Mutations in an antibody Fv directed at a cyclophilin-like protein

The starting design was an antibody Fv that sat across several strands and loops of a cyclophilin-like domain-containing protein from Bacillota. Structures and effects on binding were all computed, and none was measured.

Target: MKKIIILLCLVLLMTGCTKTSDEPTNESNENATENINTEDKKMQIEVKGNGKMIVYELNDSQAAKDLYAQLPLSMEVENFSTNEKVFYPPQKLNTQNTPLANADIGTLAYYSPWGDVVMFYDYFGKGGQLYELGLAISGQESIELLSGTIVITIKE

Starting design: VH: EVQLVESGGGLVQPGGSLRLSCATSGFTLRNNIMSWVRQAPGKGLVWIGEVHMRNGIINYTPSLKDQFTISRDNAKNTLYLQMNSLRAEDTAVYYCTRSDRELILYRSRIFDYWGQGTLVTVSS VL: DIQMTQSPSSLSASVGDRVTITCRASQDVDLGLNWYQQKPGKAPKLLIYYADNLLSGVPSRFSGSGSGTDFTFTISSLQPEDIATYYCQQSFDVPFTFGQGTKLEIK

Predicted complex (target, then binder):
Amino acid sequence: MKKIIILLCLVLLMTGCTKTSDEPTNESNENATENINTEDKKMQIEVKGNGKMIVYELNDSQAAKDLYAQLPLSMEVENFSTNEKVFYPPQKLNTQNTPLANADIGTLAYYSPWGDVVMFYDYFGKGGQLYELGLAISGQESIELLSGTIVITIKE
Amino acid sequence: EVQLVESGGGLVQPGGSLRLSCATSGFTLRNNIMSWVRQAPGKGLVWIGEVHMRNGIINYTPSLKDQFTISRDNAKNTLYLQMNSLRAEDTAVYYCTRSDRELILYRSRIFDYWGQGTLVTVSS
Amino acid sequence: DIQMTQSPSSLSASVGDRVTITCRASQDVDLGLNWYQQKPGKAPKLLIYYADNLLSGVPSRFSGSGSGTDFTFTISSLQPEDIATYYCQQSFDVPFTFGQGTKLEIK
């Protein structure tokens, strides 16, 4: 009877199982967010490039969640017009339940017809299918200086 | 110096297909939005769709999406309109037009240059 | 889709008259409204963009105004060469739609 346990471990090779030994998740609780009684944990992201860093606080829209779920990203930032830095997430954002933007300096938006995320560094206003994802909480004065490769990551 | 030249129009039977071309010259295509617009005889203008020349993203008038396909060839400075399952109501002059990149500060489509158009006639 | 309605659908006026054409959008298009002139057998020609900006080379007798849902196109003193059909076009949202046109004739 005790040797059967050893044979079961060898069968795990068939499944490519996660080698989740004998302690399934019962200890993972201890590293769980012990103090996460705050249901209002805010989604924050970091955009780094050209020696600059911007922190955005995302809203709770579906499009913002879809962007957050794609991070980390590394890609070229592009200039558009005189008020925008843009990048293209590899997957489109679902704009269901996402508010339309009234964009100004520090607005993070998504323009669904072109599929670009927009970092505004000057006034824009409203546009059809221009959705707000969040607002800059630090570094907005550096958005205009972004160039080359940017890295977008979750901020904890 | 900006030139847009449509070609490929002509007579086609109902249910037929036709491919239109728009040759472009005299401007840098990067960051430009190019559109197809049609006008039936004696009627108004109907926007068919667009292509973002940098990234290739295409948008259509929803009711026309299944019948028309827009494509581009940046190496040839040309955009195309593939038209399928043509019907009499598709008889029109077909224009290509440019949305100028310097006027689109507001993400507006402002059609500043138009070709002379090519006539497509779908006769039963 | 945003519907664009022009008034009037046709208009007859004398040389020197002030001509006014209106365009109404079915929803707020902010300032995203352009005006085109089309002469018989020719392609449309942009005159005014973003409600009130006159394109370079367009005569100063042409003007536009308005915002939101209500827009006006004006020819301050009609000239013989202004015989054409005039179209408004909203540039706010996909699909980008045109008014049905206003045919302008000289008496």

Numbering runs sequentially along each chain. Binder residues are marked heavy or light, and unmarked residues belong to the target. Heavy Ile33, His52, Ile57, Arg107 and Arg109 surrounded Trp114, and heavy Arg107 also formed salt bridges with Glu84 and Asp116. Light CDR3 lay along the loop from Lys126 to Gln129.

The first step changed heavy histidine 52 to phenylalanine in CDR2, where the histidine rested against Trp114. The variant was predicted to be better able to bind and was carried forward. The new ring touched both Trp114 and Tyr88, while heavy Arg54 reached Tyr88 and heavy Asn55 hydrogen-bonded to the Trp114 backbone. A nonpolar ring probably suited these aromatic neighbours better than the smaller, polar histidine.

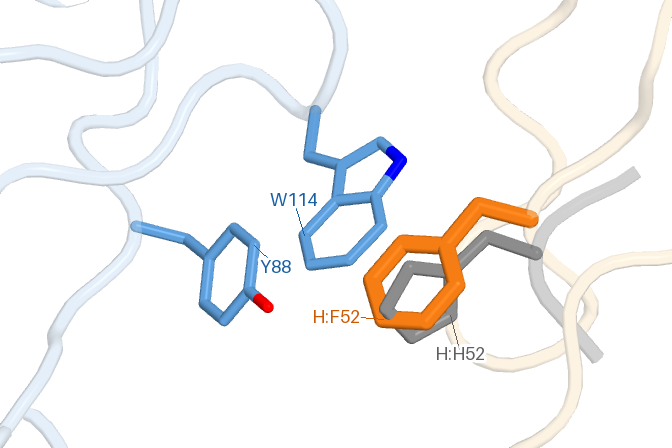
Heavy histidine 52 to phenylalanine beside Tyr88 and Trp114, with the old side chain gray, the new one orange and target residues blue. In every panel, a dashed line is a polar contact in that particular model; the discussion ignores those that don't recur across predictions.

Step 2 combined heavy isoleucine 57 to arginine with heavy arginine 109 to isoleucine. The former had grazed Pro113, Trp114 and Gly115; the latter, in CDR3, had touched Trp114 and hydrogen-bonded to Tyr111. The pair decreased predicted affinity relative to the best design so far. Heavy Arg57 hydrogen-bonded to Tyr110 and the Ser112 backbone but approached the positive Lys92, and heavy Ile109 made no lasting contact. Charge repulsion or the lost contacts could have been responsible.

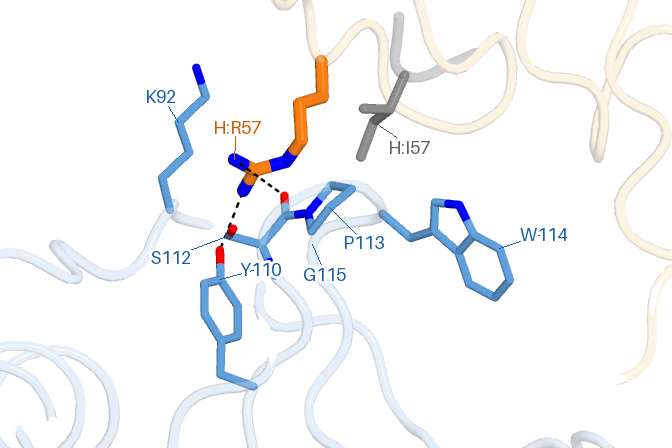
Heavy isoleucine 57 to arginine near Lys92, Tyr110 and Ser112.

Step 3 changed heavy phenylalanine 52 to tyrosine and heavy arginine 107 to methionine. The phenylalanine had contacted Tyr88 and Trp114, while the arginine had supplied its salt bridges and lain against Phe80, Tyr111, Trp114 and Phe124. Modelled binding was weaker. The pose shifted, with heavy Tyr52 hydrogen-bonding to Glu78 and heavy Met107 touching Tyr111, Phe124 and Leu130. Losing the salt bridges was a plausible cause, although the tyrosine's effect could not be separated.

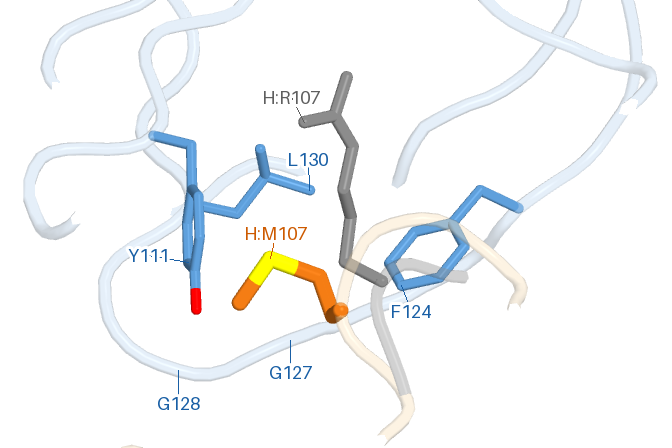
Heavy arginine 107 to methionine near Tyr111, Phe124 and Leu130, with the old binder laid onto the new pose.

Step 4 changed heavy phenylalanine 52 to tryptophan, enlarging the ring that met Tyr88 and Trp114. The variant was expected to be much less able to bind. Tryptophan kept the Trp114 contact and hydrogen-bonded to Tyr88, but heavy Arg54 lost Tyr88. The larger ring may have fitted poorly, though the contacts hardly explained so large a decline.

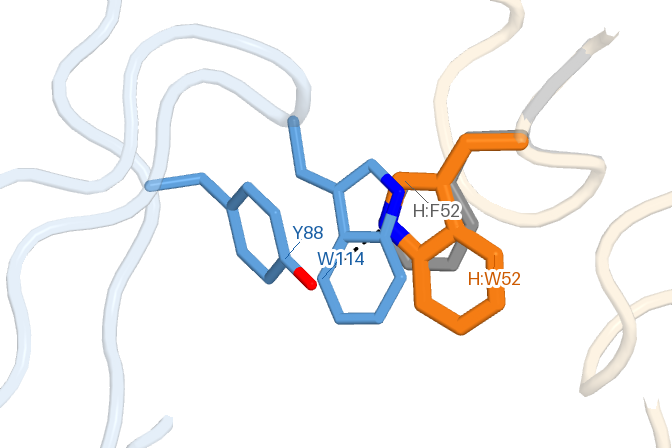
Heavy phenylalanine 52 to tryptophan beside Tyr88 and Trp114, with the old binder laid onto the new pose.

Step 5 paired heavy isoleucine 57 to leucine, at the edge of Trp114, with heavy arginine 107 to isoleucine, at the contact with Glu84 and Asp116. Computed affinity fell sharply. Heavy Leu57 touched Trp114 and heavy Ile107 touched Tyr111, Phe124 and Leu130, but the pose shifted and heavy Asn59 lost its hydrogen bond to the Pro113 backbone. Nonpolar contacts apparently did not make up for the missing salt bridges.

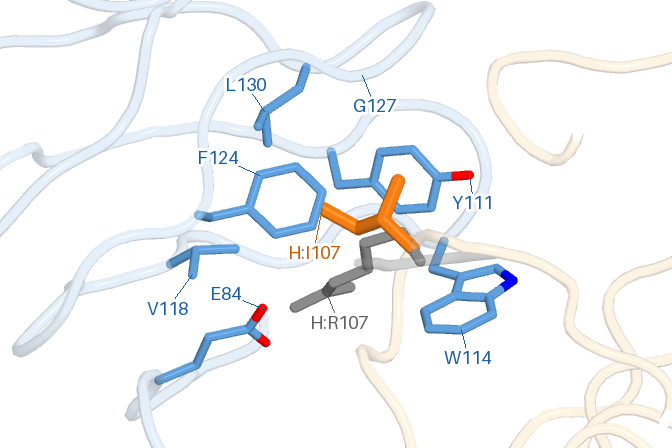
Heavy arginine 107 to isoleucine among Glu84, Tyr111, Phe124 and Leu130.

Step 6 changed heavy isoleucine 104 to glutamine and heavy arginine 109 to phenylalanine. Both original CDR3 residues had touched Trp114, and the arginine had hydrogen-bonded to Tyr111. The variant was predicted to bind less strongly. Heavy Gln104 stayed on Trp114, whereas heavy Phe109 lay against Tyr111 and Pro113, and heavy Asn59 again lost Pro113. As in step 2, removing a polar group from heavy position 109 may have contributed.

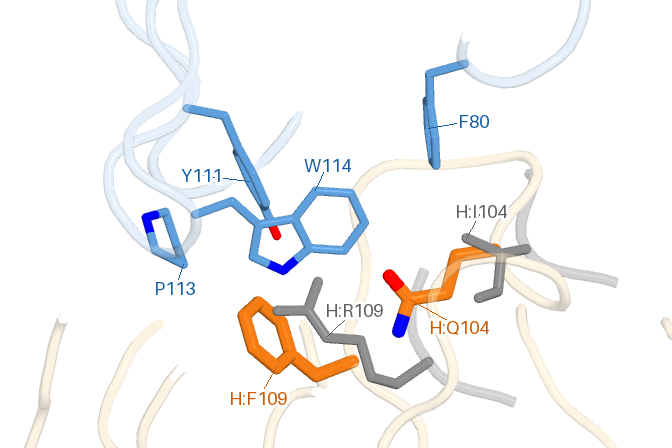
Heavy arginine 109 to phenylalanine and heavy isoleucine 104 to glutamine near Tyr111, Pro113 and Trp114.

Step 7 combined heavy isoleucine 57 to valine with heavy arginine 101 to leucine. The isoleucine had only brushed the Trp114 loop, and the arginine, in CDR3, had rested on Phe80. The variant was modelled as better able to bind and became the best design so far. Heavy Val57 settled against Trp114 and heavy Leu101 retained Phe80. New hydrogen bonds joined heavy Glu50 to Trp114 and heavy Arg54 to the Asn79 backbone, although the latter left Tyr88. Compact nonpolar side chains may have suited these aromatic surfaces, but neither mutation was tested alone.

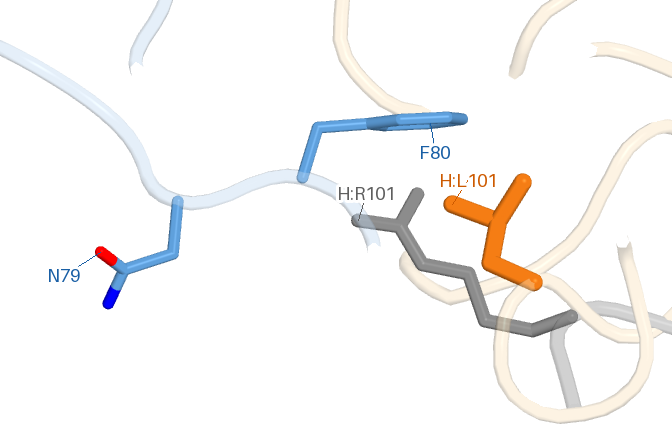
Heavy arginine 101 to leucine beside Asn79 and Phe80.

Step 8 changed heavy phenylalanine 52 to proline and heavy tyrosine 106 to leucine, replacing rings that met Tyr88 and Trp114, and Phe124, respectively. Predicted affinity decreased greatly. In a shifted pose, heavy Pro52 touched Trp114 but not Tyr88, heavy Leu106 only skimmed Phe80 and Phe124, and heavy Arg30 lost a salt bridge to Glu78. Proline may also have distorted heavy CDR2.

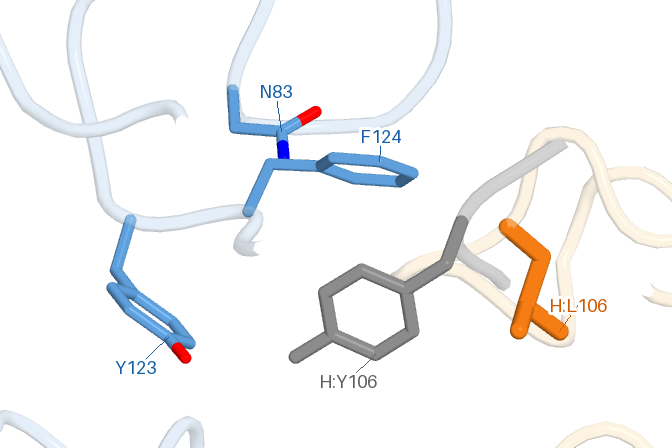
Heavy tyrosine 106 to leucine near Asn83, Tyr123 and Phe124.

Step 9 paired heavy arginine 54 to threonine with light aspartate 93 to arginine. The arginine had engaged Glu78 through a salt bridge and Asn79 through its backbone; the aspartate had touched Gly128 and hydrogen-bonded to Gln129. Computed binding was far weaker. The Fv adopted a different pose, with heavy Thr54 faintly touching Tyr123 and light Arg93 against Trp114. Removing polar anchors from both chains probably undermined the original orientation.

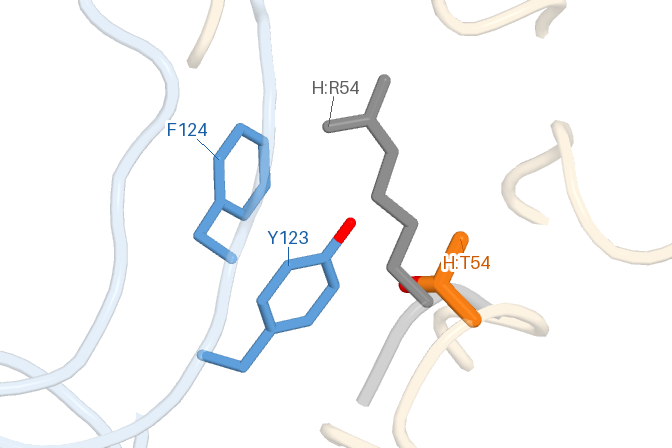
Heavy arginine 54 to threonine near Tyr123 and Phe124, with the old binder laid onto the new pose.

Step 10 changed light phenylalanine 92 to tyrosine. The phenylalanine had covered Lys126, Gly127 and Gly128 and formed a backbone hydrogen bond with Gly128. The variant was expected to bind about equally well and was not adopted. Tyrosine reproduced these contacts, so its hydroxyl apparently added little.

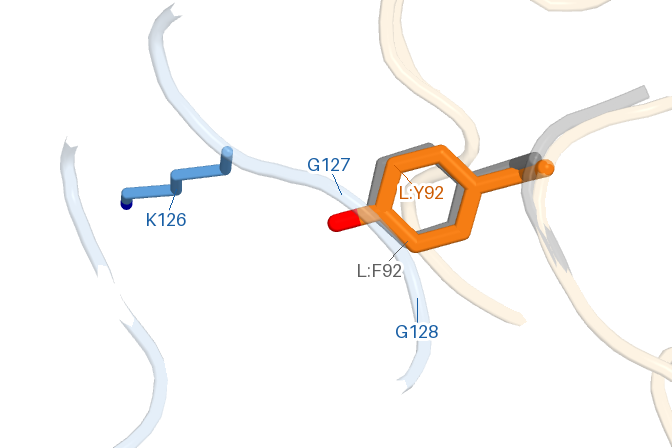
Light phenylalanine 92 to tyrosine beside Lys126, Gly127 and Gly128.

Step 11 combined heavy leucine 101 to isoleucine, at the Phe80 contact, with light phenylalanine 92 to proline, on the Gly128 loop. The mutations greatly reduced modelled affinity. Heavy Ile101 still touched Phe80, but light Pro92 made only glancing contacts and the backbone bond to Gly128 disappeared. Proline, with neither an aromatic ring nor a backbone NH, was the likelier cause.

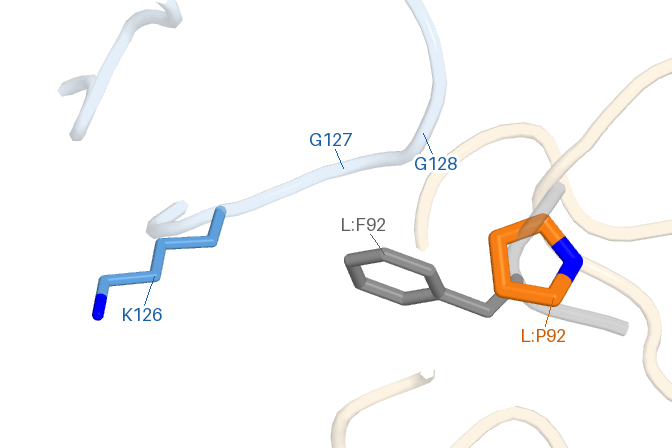
Light phenylalanine 92 to proline beside Lys126, Gly127 and Gly128.

Step 12 changed heavy tyrosine 106 to phenylalanine, at the contact with Phe124. The variant was predicted to bind about as strongly as the best design so far, which was retained. The ring still lay against Phe124, suggesting that the hydroxyl was dispensable.

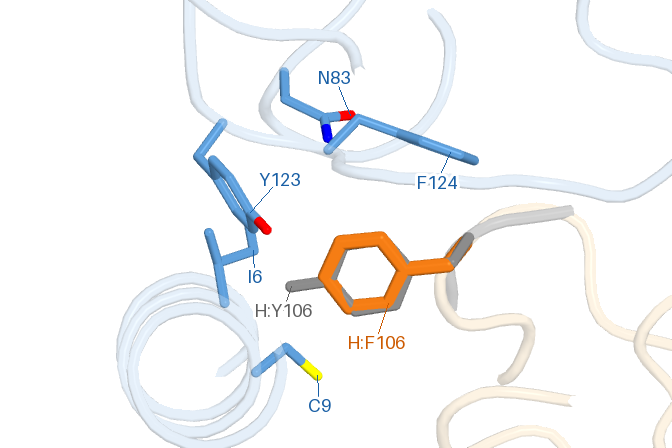
Heavy tyrosine 106 to phenylalanine near Tyr123 and Phe124, with the old binder laid onto the new pose.

Step 13 changed heavy phenylalanine 52 to valine, removing the ring that touched Tyr88 and Trp114. The variant was expected to be less able to bind. Valine reached only Trp114, and the polar contacts of heavy Arg30 with Glu78, heavy Glu50 with Trp114 and heavy Arg54 with Asn79 were lost. It was probably too short to span both aromatic residues.

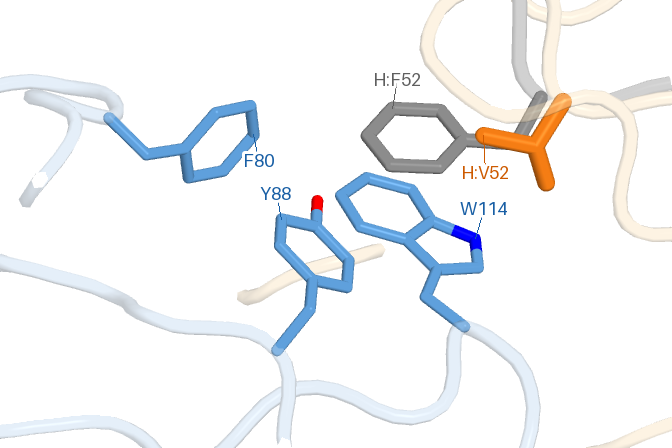
Heavy phenylalanine 52 to valine near Phe80, Tyr88 and Trp114.

Step 14 combined heavy tyrosine 106 to lysine with heavy arginine 109 to glutamate. The tyrosine had leaned on Phe124, and the arginine had engaged Tyr111 and Trp114. The pair increased computed affinity and was carried forward. Heavy Lys106 lay along Phe124 and hydrogen-bonded to its backbone, while heavy Glu109 hydrogen-bonded to Trp114. Heavy Leu101 and Ile104 closed on Trp114 and heavy Arg54 regained Tyr88, although the same polar contacts were lost as in step 13. The new hydrogen bonds and fuller enclosure of Trp114 probably outweighed those losses, but neither mutation could be credited alone.

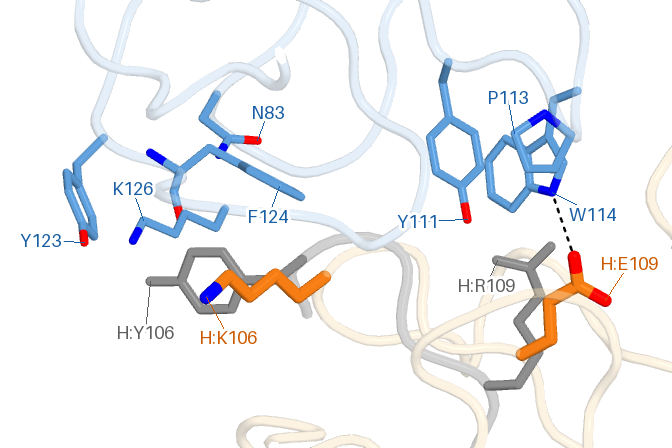
Heavy tyrosine 106 to lysine and heavy arginine 109 to glutamate near Tyr111, Trp114 and Phe124.

Step 15 changed heavy arginine 107 to isoleucine on its own. The arginine had bridged to Glu84 and Asp116 while touching Phe80, Tyr111 and Trp114. Predicted binding was far weaker. The variant could not be placed reliably on the target, so its contacts were unknown. Together with steps 3 and 5, this suggested a need for a long, positively charged side chain here.

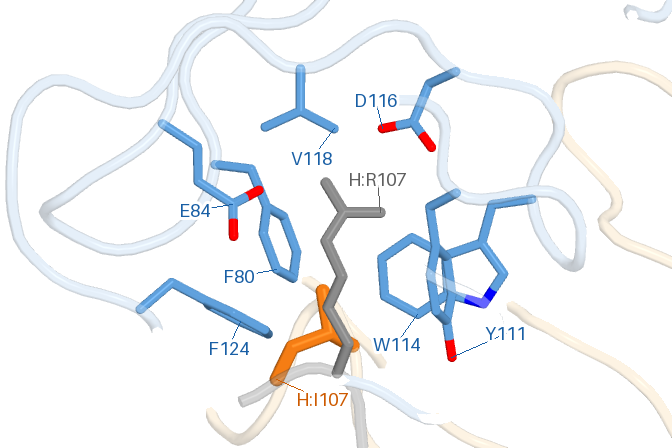
Heavy arginine 107 to isoleucine near Glu84, Trp114 and Asp116, with the variant laid onto the earlier design's pose.

The best design overall came from step 14. It carried heavy Phe52, Val57, Leu101, Lys106 and Glu109, had a confidently modelled interface, and was predicted to bind far better than the starting design.

Final design: VH: EVQLVESGGGLVQPGGSLRLSCATSGFTLRNNIMSWVRQAPGKGLVWIGEVFMRNGVINYTPSLKDQFTISRDNAKNTLYLQMNSLRAEDTAVYYCTRSDLELILKRSEIFDYWGQGTLVTVSS VL: DIQMTQSPSSLSASVGDRVTITCRASQDVDLGLNWYQQKPGKAPKLLIYYADNLLSGVPSRFSGSGSGTDFTFTISSLQPEDIATYYCQQSFDVPFTFGQGTKLEIK

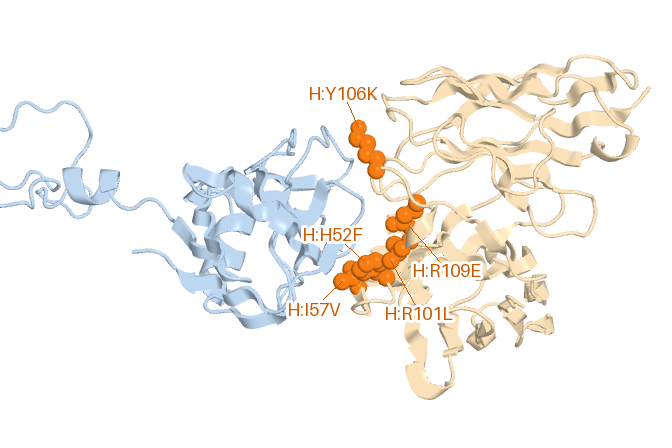
The whole final complex, with the target pale blue, the binder pale orange and side chains that differ from the start as orange spheres.

For this target, the predictions favored an arginine at heavy 107 paired with Glu84 and Asp116, and a largely nonpolar enclosure of Trp114 by heavy positions 33, 52, 57, 101 and 104. Phenylalanine fitted heavy 52 best, reaching Tyr88 as well. Heavy Val57 with Leu101, and heavy Lys106 with Glu109, were favored as pairs, the latter adding hydrogen bonds to the Phe124 backbone and Trp114. Either phenylalanine or tyrosine served at light 92 over the glycine-containing loop.

The predictions argued against an uncharged residue at heavy 107 and against tryptophan or valine at heavy 52. On the less certain evidence of paired mutations, they also disfavored proline at heavy 52 or light 92, a positive charge near Lys92, a nonpolar residue at heavy 109, and giving up the polar contacts of heavy Arg54 and light Asp93 together.